A lone tyrosine stands out among the phenylalanines, leucines and charged side chains at this largely helical site. The target is a hemerythrin HHE cation binding domain-containing protein from Pricia antarctica, and the binder is a 66-residue minibinder. Every structure and outcome here comes from computer prediction, not measurement.

Target sequence: MDIKVKHMLTADLATLHFDTMDWMKKVLFYTEEFRFFQDLTDHKKNNSIIQEQVHQDIDLKMNTTIDRLLRLTKDITAHEKYLSIVIKDENDAKHPNFREKHGQLARRIIKLDEHVLVSKKEVYQFLVTKHPKQRHGFPI

Starting design: MSFFERGLDLFDEVELENLDEGEKEIFKILKEMRENFYRRFRENPEKILRKLLGDDAEEYIKIKFQ

Folding the sequences together gives this model.
Amino acid sequence: MDIKVKHMLTADLATLHFDTMDWMKKVLFYTEEFRFFQDLTDHKKNNSIIQEQVHQDIDLKMNTTIDRLLRLTKDITAHEKYLSIVIKDENDAKHPNFREKHGQLARRIIKLDEHVLVSKKEVYQFLVTKHPKQRHGFPI
Amino acid sequence: MSFFERGLDLFDEVELENLDEGEKEIFKILKEMRENFYRRFRENPEKILRKLLGDDAEEYIKIKFQ
């Protein structure tokens, strides 16, 4: 492959690799946030009388969000592997859809942001809702 | 500013005057978590990846940092 063509491909792929690192950082931060939310909601459930369905619904929301985050990390990793193969082959004609795959992943990140915002609002509402306190019994 | 730093956040949309003291503390902790995470990831991304992803981190680390 011509040096000029390789430089153009490398510069374009470097931009795509920067995007995927940024996406990985975001997804990992969301994972840490939702683990913190689980700690907060567990504490509230242990100290308050809450309807079983209400706490089951918030647990399901948080677990679903975490599962989606973790699956997305695997897809980001697979995309990075794919981009590395594209650069190694030095011929983007053999891999004509890598930009479209990148765009598809970018759109999934945007949808994730929307889902995370909704889930955070639901967790926030659960945390600020007043419930009767539960007195924890300790062995005498 | 990176796309990560410009992401939507619950407390970017909430006026502080409408929060009680407990809610203000949660808001402060969440802001500190974002800043702290960014610093920790920059300093040692492999450690954060392994902590959060376990063995699944190893393929990403190999691709990105080796």

Mutations are always in the binder. Each round is compared with the working design, the best one so far.

## Round 1

Do L8K, L10K and K64E together sacrifice predicted binding strength?

Prediction: Yes, a great deal. Binder L8 in helix 1 rests against target L117, and nearby L10 against target K120, K121 and Y124. Binder loop residue K64 forms a salt bridge with target E80. The mutations put charges on hydrophobic contacts and reverse a favorable charge pairing. Any could hurt, but the variant cannot be placed reliably on the target.

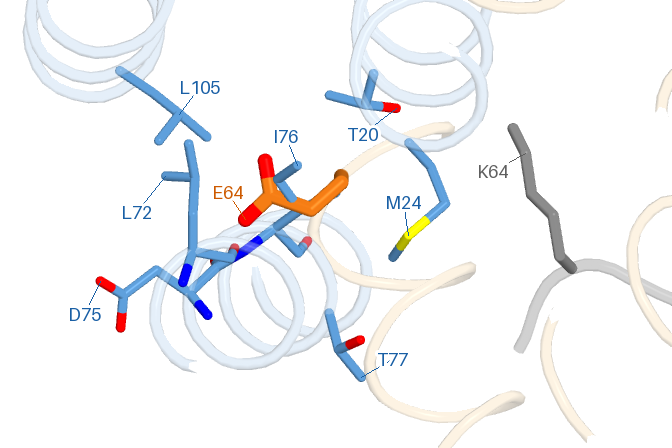
K64E overlaid on the earlier pose near target M24, I76 and T77, with the old side chain gray, the new one orange and the target blue. The close-ups each come from a single predicted structure, whose polar contacts are dashed; the text goes by what most predictions agree on, which may be fewer bonds.

## Round 2

Can you tell whether Y60F improves or worsens predicted binding?

Prediction: Neither; it looks neutral. In helix 4, binder Y60 contacts target M24, T77 and E80. Without the hydroxyl, the ring also reaches target M21 and I76. The pose shifts, however, and binder F41 and L49 leave target L28, which may offset the gain. The working design keeps Y60.

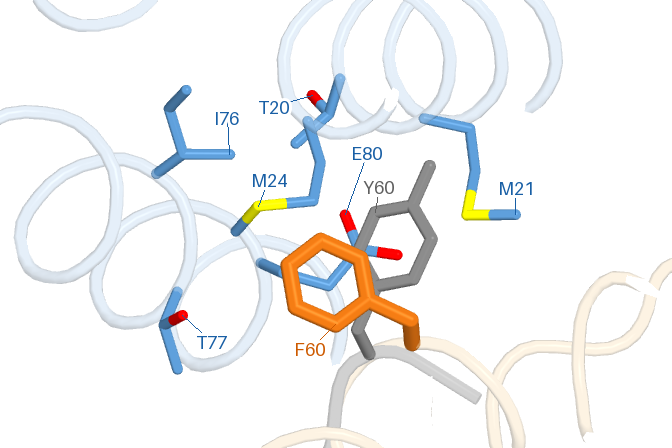
Y60F with target M21, M24, I76, T77 and E80.

## Round 3

Does the L8Q, D9E, F37I variant represent a predicted improvement?

Prediction: No, a large regression. Binder L8 turns polar beside target L117, and D9, paired with target K120 but close to the like-charged E33, grows longer. In helix 2, binder F37 loses the ring that lies against target K25, L28 and F29. No dependable pose emerges, so the cause stays open.

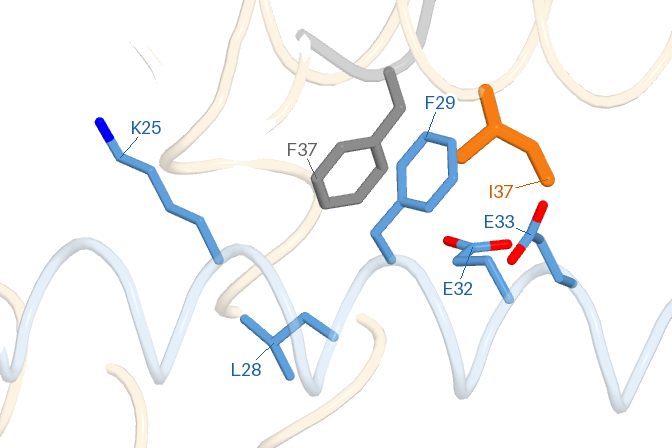
F37I with target K25, L28, F29 and E32.

## Round 4

Would I26A strengthen the binder's modelled grip?

Prediction: Yes, it strengthens binding. Binder I26 in helix 2 only grazes target L40, whereas alanine settles against target F36 and L40 in a shifted pose. Binder N18 and D20 also gain hydrogen bonds, to the target's V128 backbone and H43 respectively. Removing the branched side chain may permit a better seating. I26A joins the working design.

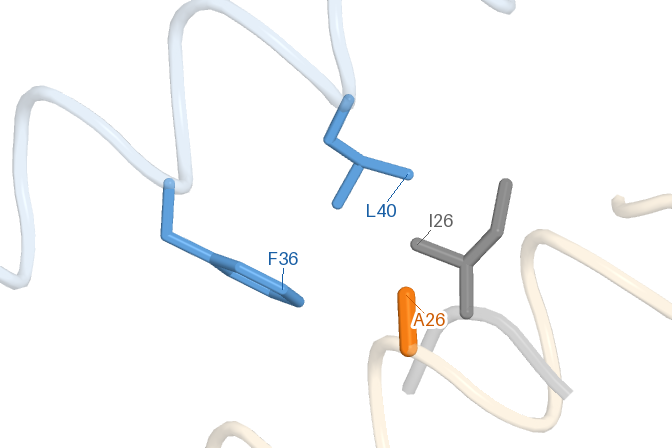
I26A with target F36 and L40.

## Round 5

Do V14R, L19V and R34A cost predicted binding strength?

Prediction: Yes, heavily. Binder loop residue V14 contacts target Y124. In helix 2, L19 skims target K44 and L127, and R34 lies against target F29. Adding a bulky charge and trimming the other side chains could disrupt this packing, but the modelled placement is too uncertain to say.

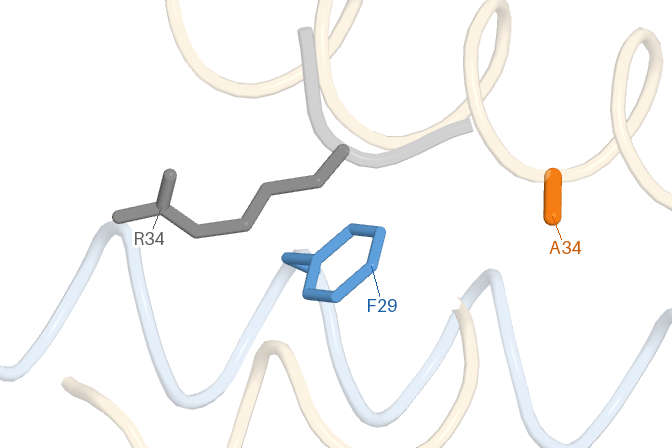
R34A overlaid on the earlier pose beside target F29.

## Round 6

Is predicted binding better or worse with E5D, F41L and L53F?

Prediction: Much worse. Binder E5 has no consistent target partner, F41 in helix 2 touches target K25, and L53 in helix 3 meets target L28 and T73. Removing a ring at 41 or adding one at 53 may spoil the fit, though there is no trustworthy pose to check.

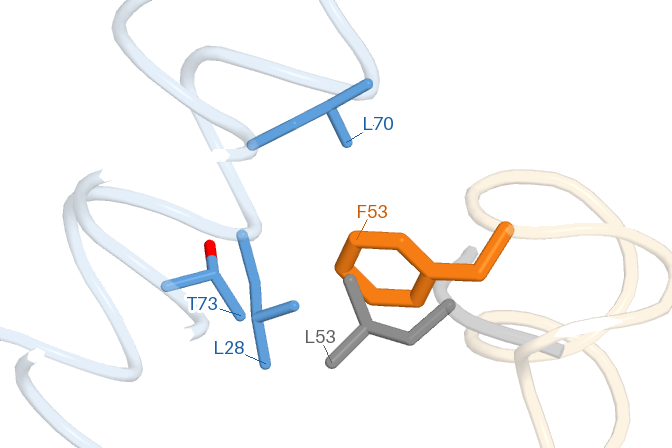
L53F with target L28, L70 and T73.

## Round 7

Is the E59D variant an improvement in computed binding?

Prediction: No, a regression. Binder E59 in helix 4 leans on target T77 and forms a salt bridge with target K81. Aspartate keeps the charge but loses the bridge and hardly reaches T77, probably because it is one carbon shorter. E59 stays.

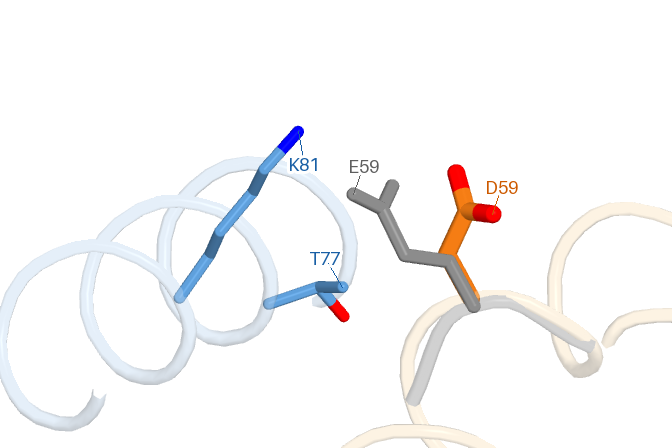
E59D with target T77 and K81.

## Round 8

Would A26F, L52Y and Y60F tighten the predicted grip?

Prediction: Yes, binding strengthens. The pose shifts, and binder position 26 trades target F36 and L40 for the rings of target F37 and Y124, so smallness is evidently no requirement here. Binder Y52 in helix 3 retains contact with target L28 and E32, replacing a backbone hydrogen bond to target R35 with a hydrogen bond to E32. Binder F60 adds target M21, I76 and E80.

Y60F was neutral alone in an earlier background, and no single mutation can claim this gain. All three carry forward.

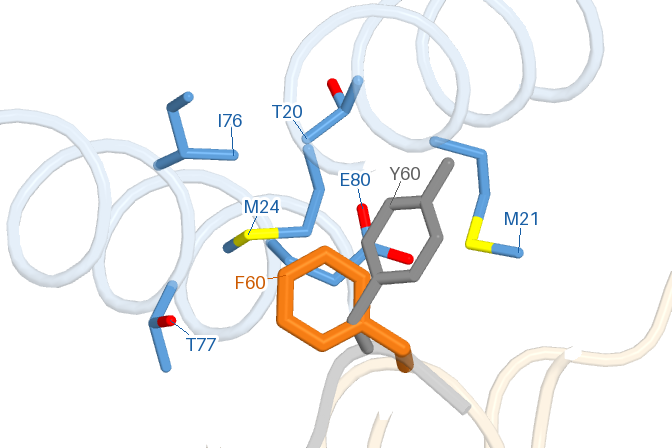
Y60F with target M21, M24, I76, T77 and E80.

## Round 9

Do E15T, L19I and K47E give up predicted binding strength?

Prediction: No, strength improves. Binder I19 keeps its backbone hydrogen bond to target Y124 and its contact with target V128, and now nestles against Y124 too. Binder positions 15 and 47 make no lasting target contact before or after. Elsewhere, binder F3 gains target F36, while F11 gains target L40 and a backbone hydrogen bond to target K130. Closer packing may explain the result, though indirect effects are possible. All three enter the working design.

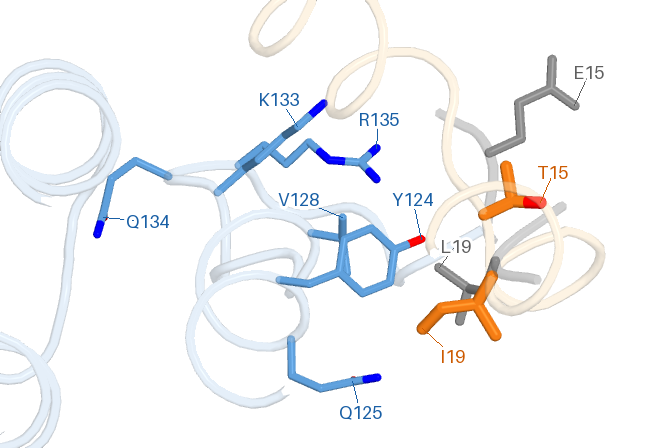
L19I and E15T with target Y124, Q125 and V128.

## Round 10

Do F4Y, F37Y and Y38T improve or worsen modelled binding?

Prediction: Neither; it is about level. Binder Y4 in helix 1 keeps target D39, L40 and H43. Binder Y37 preserves its packing and adds a hydrogen bond to the backbone of target K25. Binder T38, lacking the old ring, loses target F29 and only brushes K25. Gains and losses may cancel, and the working design stands.

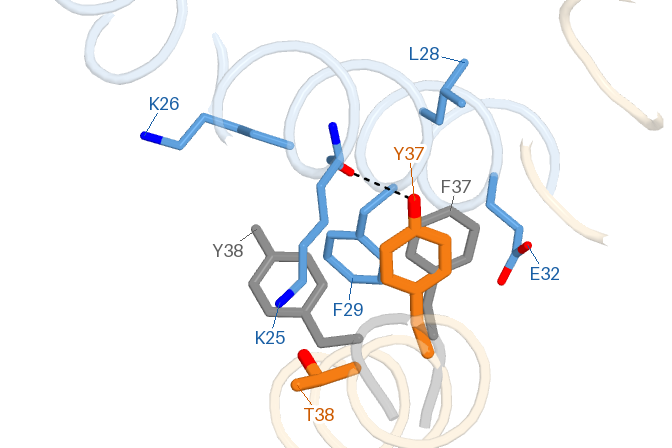
F37Y and Y38T with target K25, L28, F29 and E32.

## Round 11

Does the L8H, L30Y, F60H variant mark an advance in predicted binding?

Prediction: No, a large step back. Binder position 8 loses target H43. Binder Y30 in helix 2 keeps target F36 and F37 and hydrogen-bonds to target E33, but leaves target K120. Binder H60 retains its neighbors and hydrogen-bonds to target T77 and E80. The pose shifts, with binder F3 and F4 losing target F36, D39 and L40. The new polar bonds apparently cannot repay the lost packing.

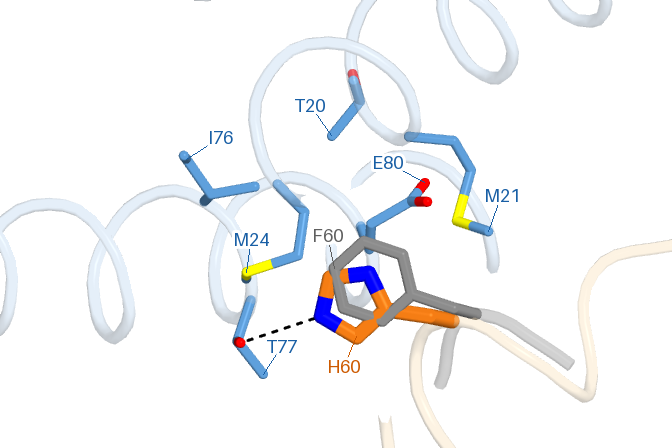
F60H with target M21, M24, T77 and E80.

## Round 12

Would I19M, M33A and F65H give a firmer predicted hold?

Prediction: No, a far weaker one. Binder M19 keeps the backbone hydrogen bond to target Y124 but no longer packs against it. Binder A33 in helix 2 retains target F29 and loses F36. In the binder's terminal loop, F65 covers target T10, L13, A14, H17 and I87, while the more polar histidine finds no stable partner. Each mutation sheds packing, so all may contribute.

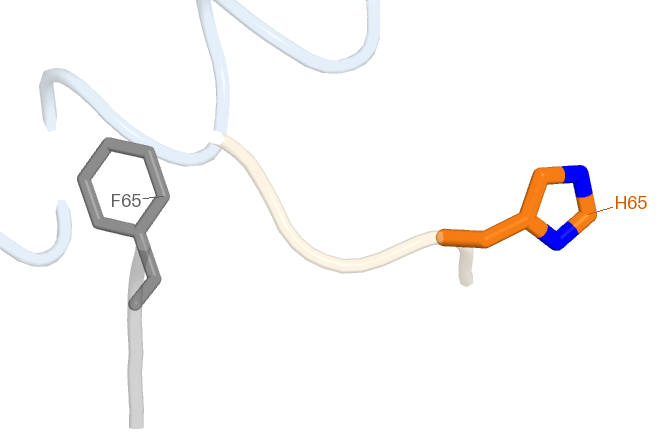
F65H, with no target residue close enough to be drawn.

## Round 13

Does F37L sacrifice computed binding strength?

Prediction: Yes, strength is lost. Binder F37 spans target K25, L28, F29 and E32, but leucine reaches only F29 and E32. The pose shifts, pulling binder F3 and F4 from their earlier contacts. Since tyrosine preserves the span in round 10, this position seems to need a broad ring. F37 stays.

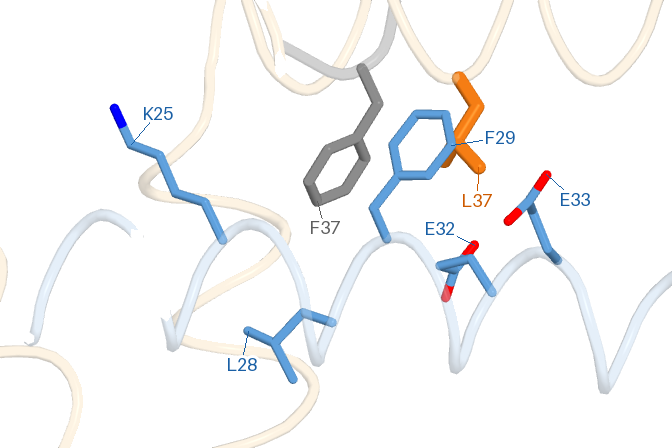
F37L with target K25, L28, F29 and E32.

## Round 14

Can you tell whether M33S helps or harms predicted binding?

Prediction: It harms it. Binder M33 bridges target F29 and F36, and serine, like alanine before it, reaches only F29. Neighboring binder L30 and F37 also lose contacts. Methionine's long, nonpolar chain probably fills space that small residues leave empty, and it is retained.

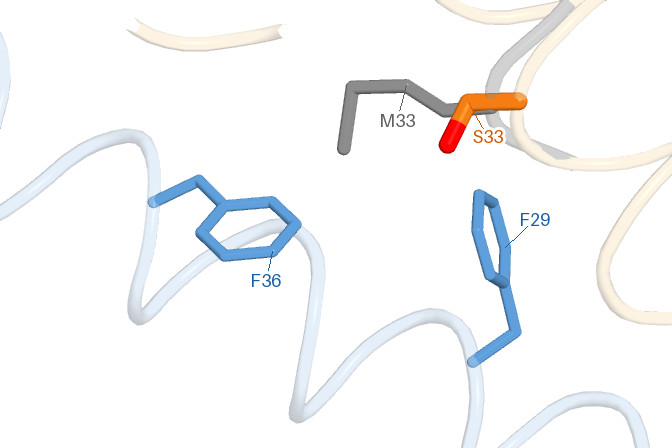
M33S with target F29 and F36.

## Round 15

Does the F11Y variant represent better predicted binding?

Prediction: No, a regression. Binder F11 in helix 1 sits among target L40, Y124, L127 and V128, with a backbone hydrogen bond to target K130. Tyrosine contacts just target K44 and L127 and loses that bond. Its hydroxyl probably fits poorly in this hydrophobic cluster. F11 stays.

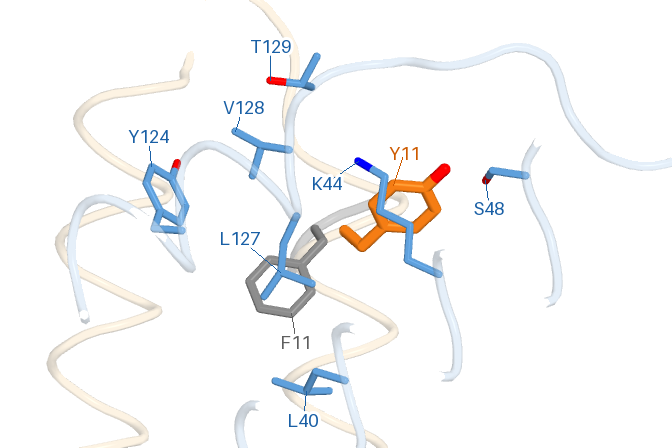
F11Y with target L40, K44, Y124, L127 and V128.

## Round 16

Would F3W, F26Y and K51M strengthen the expected grip?

Prediction: No, they weaken it greatly. In a shifted pose, binder position 3 moves from target F36 to K26, and position 26 leaves target F37 and Y124 for L40. Binder position 51 loses its faint contact with target E32, and F4 loses target D39, L40 and H43. The enlarged rings may unseat the binder, but the effects cannot be separated.

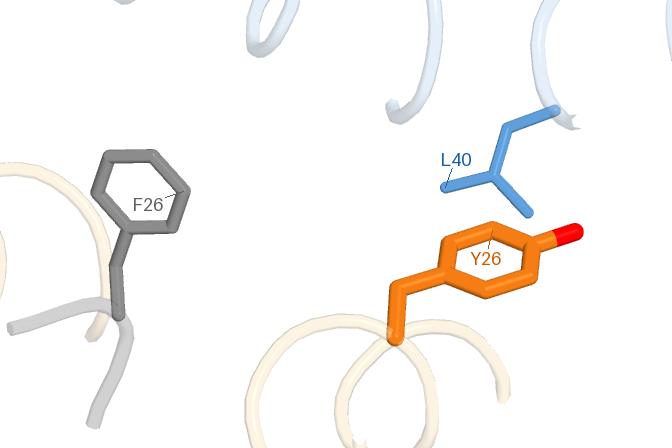
F26Y with target L40.

## The resulting design

The best design comes from round 9 and carries E15T, L19I, I26F, K47E, L52Y and Y60F relative to the start. Its predicted binding is far better, and its interface is modelled with confidence.

Final design: MSFFERGLDLFDEVTLENIDEGEKEFFKILKEMRENFYRRFRENPEEILRKYLGDDAEEFIKIKFQ

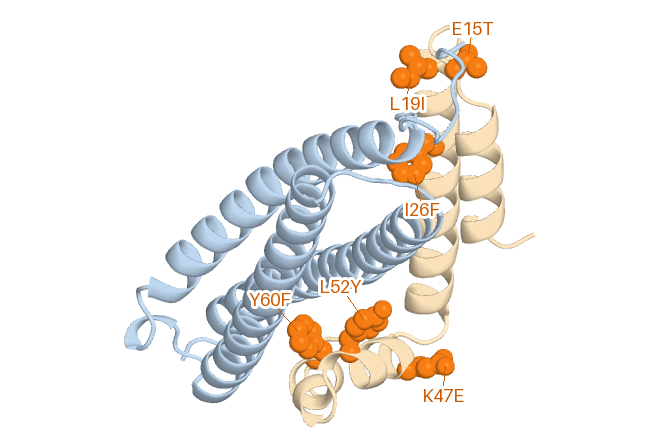
The final complex, with the target pale blue, the binder pale orange and side chains that differ from the start shown as orange spheres.

## What this target wants

The predictions favor broad hydrophobic coverage with a few well-placed polar groups. Single mutations give the clearest guidance: phenylalanine at binder 11 for the cluster around target Y124, a long nonpolar chain at 33 across target F29 and F36, an aromatic ring at 37 over target K25 and L28, and glutamate's reach at 59 toward target K81.

Combined mutations more tentatively favor binder I19 and F26 around target Y124, Y52 beside target E32, F60 against target M21 and M24, and F65 near target L13 and I87. Binder F3, F4 and L30 extend the coverage over target F36, F37 and L40.

The predictions argue against shortening binder 33, 37 or 59, adding a hydroxyl at 11, or trading established hydrophobic packing for extra hydrogen bonds.